Scientist: What is the starting design, and how does it sit on the target?

Colleague: It is a nanobody aimed at a CdiI immunity protein domain-containing protein from Saccharopolyspora, and it has no reliably predicted position on that target. Every structure, gain, loss and tie here is computed, not measured.

Scientist: I'll number residues sequentially along each chain.

Target: MRFDSDFEEKVKQAQIKQGWGGALPGPLLVAWESLVEQCECGYGDNFDELMQDFQNRQRIDIVLEDEDLDAHADMARFRECVKSLDDRFKRLQLDEPVFPLEKYPWWESYPLRIGKKGLAEDYLDMFGIRIEIVS

Starting nanobody: QVQLVESGGGLVQAGGSLRLSCAASGFEGDVIVMHWYRQAPGKEREWVAAIRVDNGATHYADSVKGRFTISRDNAKNTVYLQMNSLKPEDTAVYYCNVFERSMSPGMQSYWGQGTQVTVSS

Predicted starting complex, target first:
């Protein structure tokens, strides 16, 4: 997926301005898609690793909220790609959050419906929630 | 700097009661869940009970349901474990564990040093 070089630079700067390393918009979408796909098949690692993987979605949110990027021609296409991936991810989530939504992002606040053994054990130990274990 | 200080352990006869406390301080993020774990000699550490800070929901291991009660002080990050009808198999070092949603994205887990509970027959 390709974006204008001006958009790419502004995406990097939006993240740097918020104290993050600057990733390009294409790689951000690939990373989020990769995580969505992993979770659709049953996330293969533990809860701490999943929380680290959500950092890429947090970077996307920084880009989505940046006012300097809001009017850029490429921003509409970027938002559309993010929405498509977010809609896929939301189908994987249970209905009751485990973190307060007024303070924490939605993508990390709901348990996943399925996962591999390590993730499922973590949900049970931390929150008393049973999820479907896939192999 | 995060500090977890457990107290209330000791020697008690079977059928007796103890109340454990864990004073938690120094968090920069939100404390999300507070736990009690225990470890008997030669065994792996096992989960005992949990309480969610936001809504007070509690969960218990089957081996302690109906005998142990986890609670917290609403004004402080202090968690308690009321242990009733104690049995020799409850003998263990009891650990406080806290999950914090840190200032950096993610969860951090902190452990206390433990407090010994010994139940004699």
């Amino acid at each position: 997926m390709r974006f204008d070089s001006d958009f790419e630079e502004k995406v990097k700067q939006a993240q740097i301005k918020q104290g993050w390393g600057g990733a390009l918009p294409g790689p951000l979408l690939v990373a989020w898609e990769s995580l969505v796909e992993q979770c659709e098949c049953g996330y293969g690692d533990n809860f701490d690793e999943l929380m680290q993987d959500f950092q890429n979605r947090q970077r996307i949110d920084i880009v989505l909220e940046d006012e300097d990027l809001d009017a850029h021609a490429d921003m509409a296409r970027f938002r559309e790609c993010v929405k498509s991936l977010d809609d896929r991810f939301k189908r994987l989530q249970l209905d009751e959050p485990v973190f307060p939504l007024e303070k924490y992002p939605w993508w990390e606040s709901y348990p996943l419906r399925i996962g591999k053994k390590g993730l499922a054990e973590d949900y049970l130990d931390m929150f008393g929630i049973r999820i479907e274990i896939v192999s | 700097q995060v500090q977890l200080v457990e107290s209330g352990g000791g020697l008690v006869q079977a059928g007796g009661s103890l109340r454990l406390s864990c004073a938690a301080s120094g968090f920069e993020g939100d404390v999300i869940v507070m736990h009690w774990y225990r470890q008997a000699p030669g065994k792996e550490r096992e989960w005992v009970a949990a309480i969610r800070v936001d809504n007070g929901a509690t969960h218990y291991a089957d081996s302690v349901k109906g005998r142990f009660t986890i609670s917290r002080d609403n004004a402080k990050n202090t968690v308690y474990l009321q242990m009733n009808s104690l049995k020799p198999e409850d003998t263990a070092v009891y650990y406080c564990n806290v999950f914090e949603r840190s200032m950096s994205p993610g969860m951090q887990s902190y452990w206390g040093q433990g407090t010994q509970v010994t139940v004699s027959s």

The first trial is Asp30Asn+His35Phe, both in CDR1. What happens?

Colleague: The pair is predicted to diminish binding. It removes a negative charge and replaces a polar ring with a nonpolar one, but neither design has a dependable placement, so contacts offer no explanation. The start remains the running best.

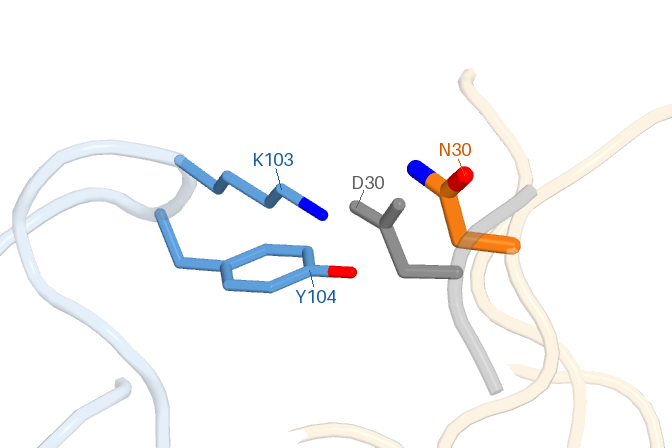
Binder Asp30Asn near target Lys103 and Tyr104, with the old side chain gray, the new one orange and target residues blue. Each close-up shows one of several predicted models, with close polar atoms joined by dashes; some don't hold up in repeat predictions, and the text doesn't count them.

Scientist: What about His59Leu+Arg101Phe, in CDR2 and CDR3?

Colleague: Predicted affinity is lower. Both positions become more hydrophobic, yet the nanobody still finds no convincing site, and the loss can't be assigned to either edit.

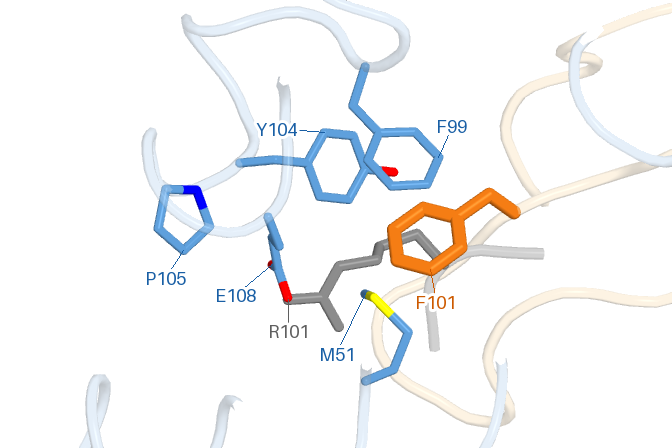
Binder Arg101Phe with target Met51, Phe99, Tyr104, Pro105 and Glu108.

Scientist: And Asp30Arg on its own?

Colleague: That is predicted to diminish binding too. It reverses a CDR1 charge, though with the placement unresolved I can't tie the result to any target residue.

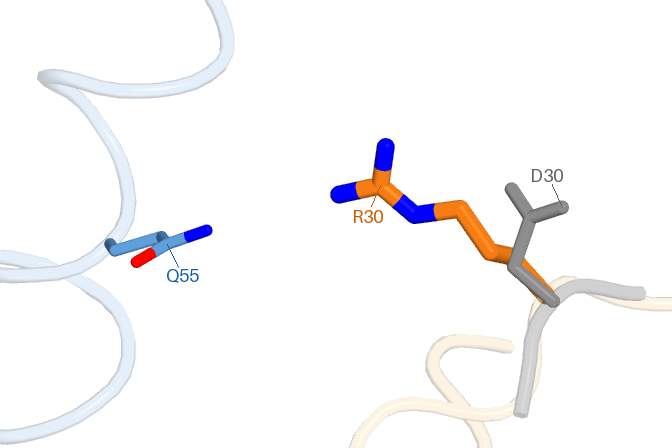
Binder Asp30Arg near target Gln55, with the old binder laid onto the new pose.

Scientist: How does Ile32Glu+Arg52Tyr fare?

Colleague: It comes out with lower predicted affinity. CDR1 trades a hydrocarbon side chain for an acid, and CDR2 trades a positive charge for an aromatic ring. There is still no trustworthy interface to interpret.

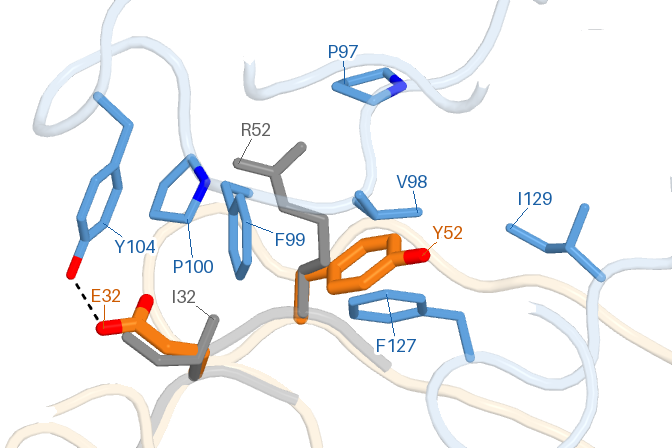
Binder Ile32Glu and Arg52Tyr with target Pro97 to Pro100, Tyr104, Phe127 and Ile129, the old binder laid onto the new pose.

Scientist: What does Arg52Gln+Arg101Lys do?

Colleague: Predicted binding is about the same. Position 52 loses its charge, position 101 keeps it, and the docking stays uncertain. The starting design is still the running best.

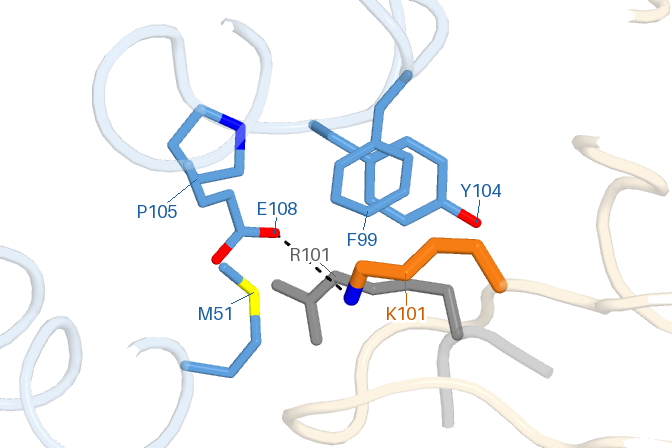
Binder Arg101Lys with target Met51, Phe99, Tyr104, Pro105 and Glu108.

Scientist: Next is Asp54Val+Phe99Trp, in CDR2 and CDR3.

Colleague: Predicted affinity is far higher, and the nanobody now takes up a well-defined position. Its Val54 rests against a target loop made of Pro97, Val98, Phe99 and Pro100. Its Trp99 lies against target Asp125 and Met126, in a helix, and hydrogen-bonds to the Asp125 backbone.

Valine plausibly suits that nonpolar loop better than a charged aspartate, while tryptophan has a ring NH to donate that phenylalanine lacks. The edits arrive together, so neither gets sole credit. Both enter the running best.

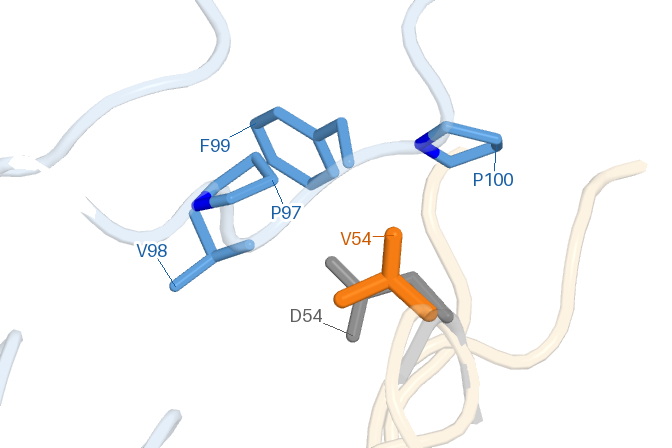
Binder Asp54Val with target Pro97, Val98, Phe99 and Pro100, the old binder laid onto the new pose.

Scientist: From that design, what comes of Ile32Val in CDR1?

Colleague: It leaves predicted affinity essentially unchanged. Binder Ile32 touches target Phe99 and Phe127, whereas the shorter valine reaches only Phe99. Meanwhile binder Arg101 picks up contact with target Met51, which may offset the loss. Ile32 stays.

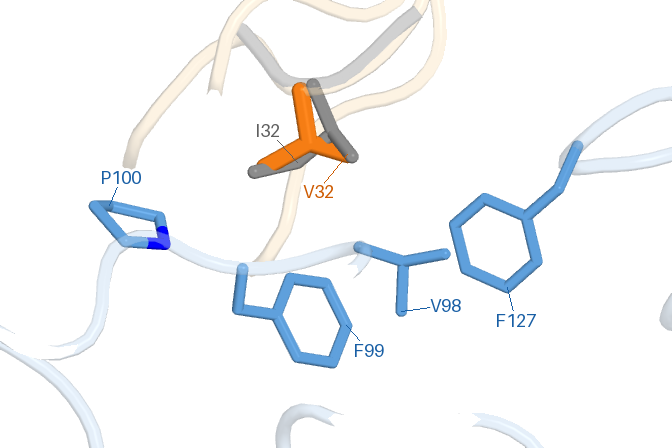
Binder Ile32Val with target Val98, Phe99, Pro100 and Phe127.

Scientist: And Val54Gly+Pro105His, in CDR2 and CDR3?

Colleague: There is little change in predicted binding. Gly54 gives up valine's packing along the target's Pro97 to Pro100 loop, and His105 loses proline's contact with target Met51. Binder Met107 also leaves target Phe47, while binder His35 gains a hydrogen bond to the target's Asp125 backbone.

The contacts don't readily explain a tie after so much lost packing, but it cautions against calling Val54 indispensable. Neither edit is kept.

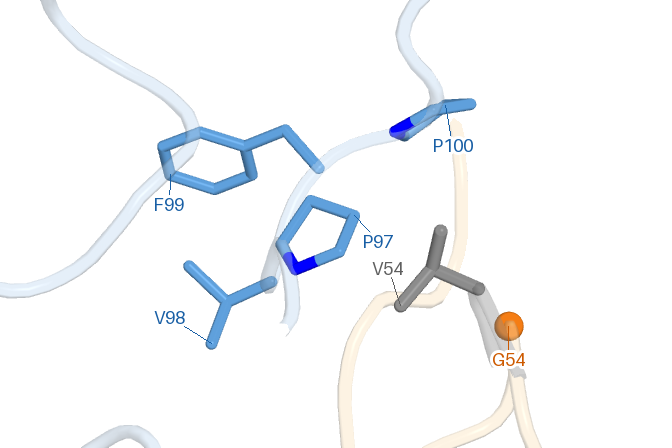
Binder Val54Gly with target Pro97, Val98, Phe99 and Pro100.

Scientist: What about Pro105Gly alone?

Colleague: This edit is predicted to boost binding. The proline sits against target Met51, and glycine only grazes it; elsewhere, binder Arg52 gains contact with target Val98. Glycine allows backbone shapes that proline forbids, so CDR3 may relax and let the nanobody seat better, though that is an inference. Gly105 joins the running best.

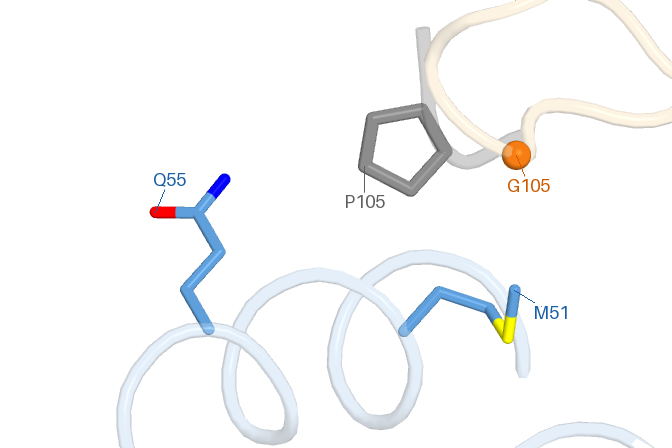
Binder Pro105Gly with target Met51 and Gln55.

Scientist: Then Arg52Ile, in CDR2?

Colleague: Predicted affinity is higher. Binder Arg52 forms a salt bridge with target Glu96 and leans on Val98 and Ile129. Isoleucine retains just the Val98 contact, so the gain doesn't come from added contacts. An exposed salt bridge can be worth little, and a compact hydrocarbon may suit this nonpolar spot better than a long, charged chain. Ile52 is carried forward.

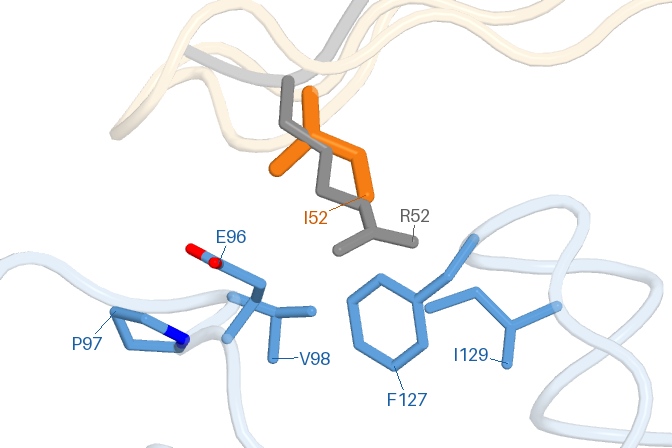
Binder Arg52Ile with target Glu96, Pro97, Val98, Phe127 and Ile129.

Scientist: What is the effect of Met103Pro in CDR3?

Colleague: Predicted binding holds about level. Neither side chain touches the target consistently, which probably explains the tolerance. Binder Ile52 gains contact with target Ile129, to no clear benefit, and Met103 is retained.

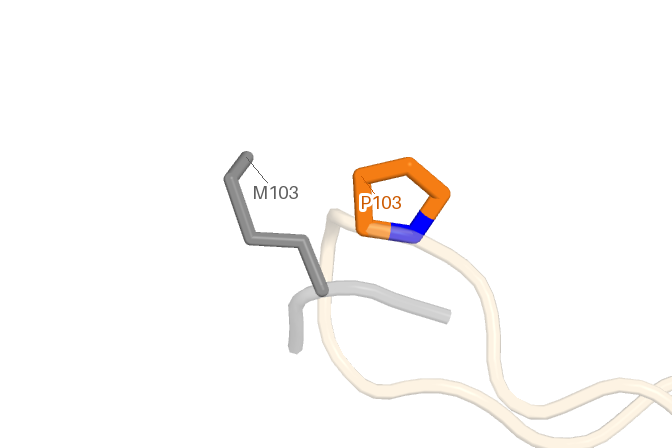
Binder Met103Pro, with no target residue close enough to be drawn.

Scientist: And Arg101Pro, in the same loop?

Colleague: That one is predicted to diminish binding. Binder Arg101 lies against target Phe99 and Tyr104 and forms a salt bridge with Glu108. Proline keeps only Tyr104. Binder Ile32 also loses target Phe127, and binder Trp99 stops packing against Asp125. Arginine seems to fit because it can run along aromatic rings and still reach an acid; proline lacks that length and charge, and may distort the loop. Arg101 stays.

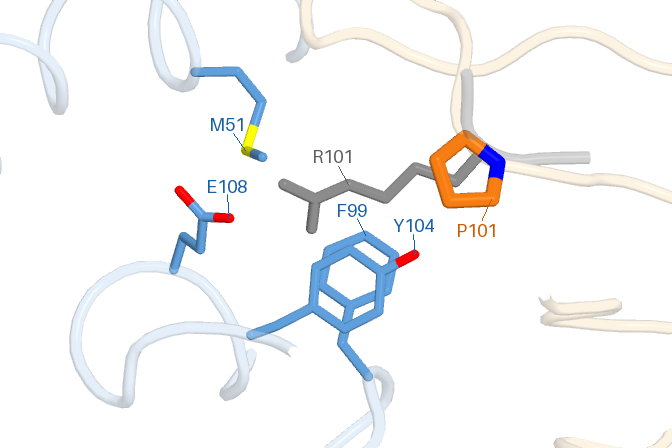
Binder Arg101Pro with target Met51, Phe99, Tyr104 and Glu108.

Scientist: How about Ile32Phe+Val33Ile, neighbors in CDR1?

Colleague: Predicted affinity is much lower. Phe32 touches the same target residues as Ile32, namely Phe99 and Phe127, and Ile33 adds Met126 to valine's contact with Phe127. Binder Trp47 gains target Gly128, while binder Met107 loses Phe127 and gains Met51.

Those contacts alone don't explain so large a drop. Both side chains grow, so crowding around target Phe127 is plausible, but I can't separate their effects. The pair is dropped.

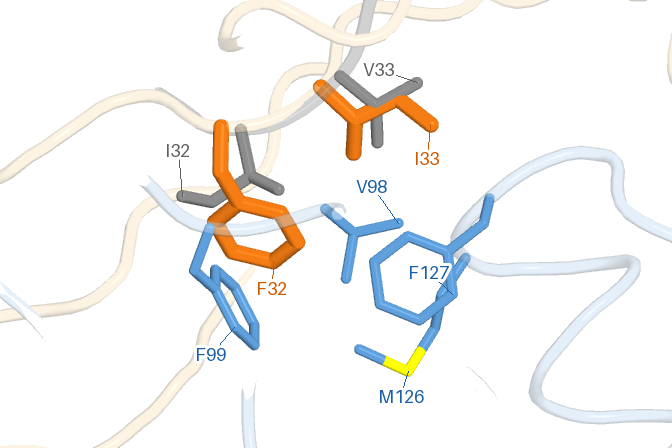
Binder Ile32Phe and Val33Ile with target Val98, Phe99, Met126 and Phe127.

Scientist: What happens with His35Phe+Arg101Pro?

Colleague: The combination is predicted to diminish binding sharply, and the nanobody no longer has a reliable placement. In the running best, His35 hydrogen-bonds to the target's Met126 backbone and contacts Phe127, while Arg101 engages Phe99, Tyr104 and Glu108. Arg101Pro alone does less damage, which suggests that His35Phe adds to it, perhaps because phenylalanine cannot make that hydrogen bond. Neither is adopted.

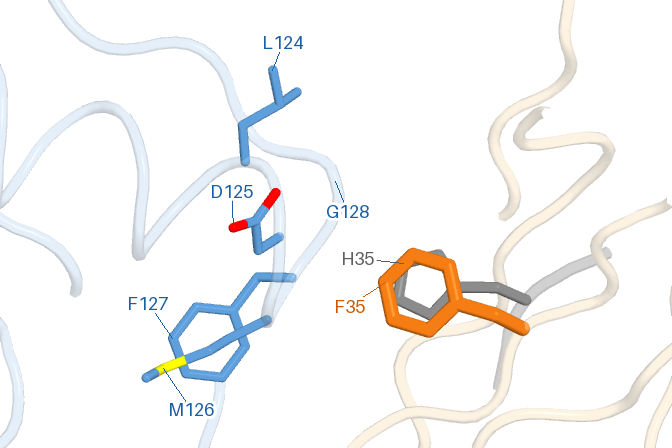
Binder His35Phe with target Leu124, Asp125, Met126, Phe127 and Gly128.

Scientist: And Val33Ala+Gly106Arg, in CDR1 and CDR3?

Colleague: Together they are predicted to boost binding. Ala33 keeps valine's contact with target Phe127, and the binder's framework Trp47 now meets target Gly128. Position 106 makes no lasting contact as either glycine or arginine. A smaller residue at 33 may let the surfaces fit more closely, but Arg106 could act through loop shape or long-range charge, so the credit is unresolved. Both go into the running best.

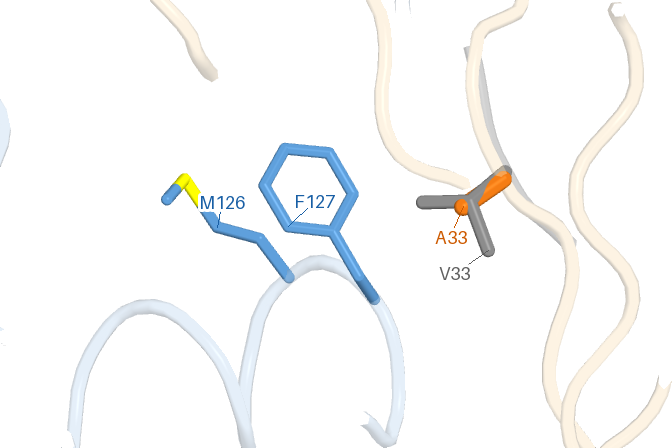
Binder Val33Ala with target Met126 and Phe127.

Scientist: What does Trp99Arg do in CDR3?

Colleague: It gives lower predicted affinity. Like tryptophan, arginine hydrogen-bonds to the target's Asp125 backbone and lies against Asp125 and Met126, and it even adds a salt bridge to Asp125. However, binder Met107 loses target Phe127. The broad, rigid ring may fill this space and support neighboring packing better than a flexible, charged chain. Trp99 remains.

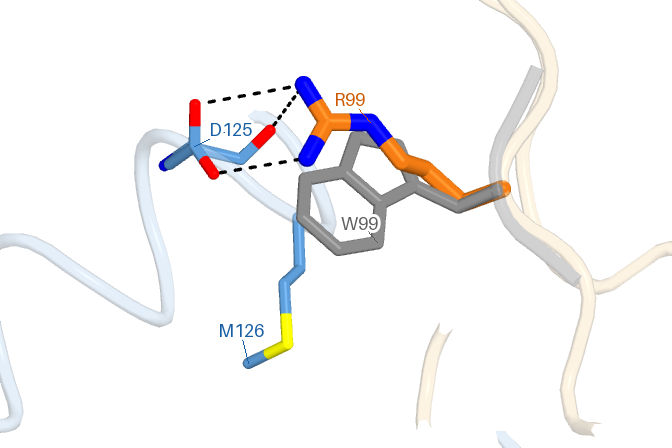
Binder Trp99Arg with target Asp125 and Met126.

Scientist: And His35Tyr in CDR1?

Colleague: Predicted affinity is far lower. Histidine bonds to the target's Met126 backbone and packs against Phe127. Tyrosine loses that packing but hydrogen-bonds to the backbone from Asp125 through Gly128. Elsewhere, binder Trp47 and His59 both lose target Gly128, and binder Asn55 loses its hydrogen bond to the Pro97 backbone. The longer side chain probably props the surfaces apart, and excess size could apply to phenylalanine here too. His35 stays.

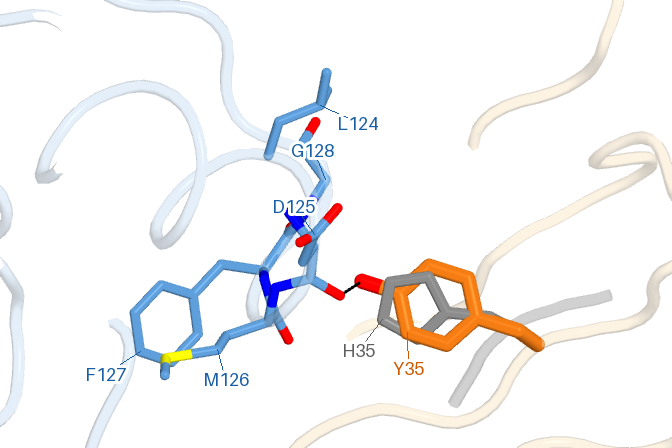
Binder His35Tyr with target Leu124, Asp125, Met126, Phe127 and Gly128.

Scientist: Which design is best overall?

Colleague: The one carrying Val33Ala+Arg52Ile+Asp54Val+Phe99Trp+Pro105Gly+Gly106Arg. Its predicted affinity is far higher than the start's, and its interface is modelled with confidence.

Final nanobody: QVQLVESGGGLVQAGGSLRLSCAASGFEGDVIAMHWYRQAPGKEREWVAAIIVVNGATHYADSVKGRFTISRDNAKNTVYLQMNSLKPEDTAVYYCNVWERSMSGRMQSYWGQGTQVTVSS

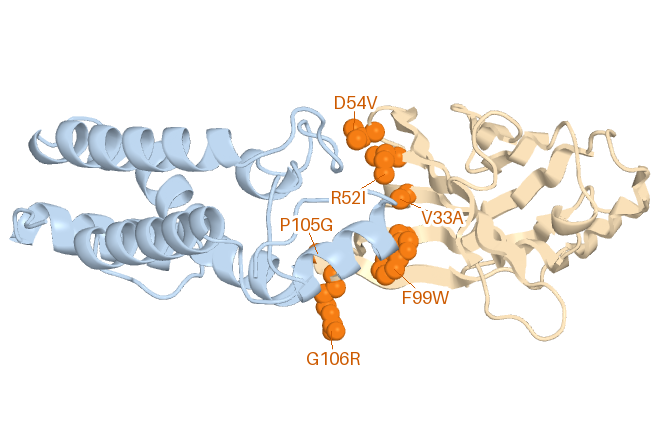
The whole final complex, with the target pale blue, the binder pale orange and side chains that differ from the start as orange spheres.

Scientist: So what does this target want from a binder?

Colleague: The predictions favor a close, largely hydrophobic fit around target Phe99 and Phe127. Binder Ile32 and Met107 touch both rings, with Met107 also reaching Phe47 and Met126. Compact nonpolar residues suit the binder here: Ala33 against Phe127, Ile52 against Val98 and Phe127, and Val54 along Val98 to Pro100. Binder Trp47 and His59 cover target Gly128.

The target's exposed backbone calls for hydrogen-bond donors that fit the space: the small His35 ring for Met126, the broad Trp99 ring for Asp125, and Asn55 for Pro97. Charges pair up beside target Tyr104, binder Asp30 with Lys103 and binder Arg101 with Glu108. In CDR3, glycine is favored at 105, while 103 tolerates proline.

The predictions argue against enlarging binder positions 32 and 33 together, larger rings at 35, proline at 101, and arginine at 52 or 99. Extra salt bridges or hydrogen bonds are not expected to help here when they come at the cost of the surrounding fit.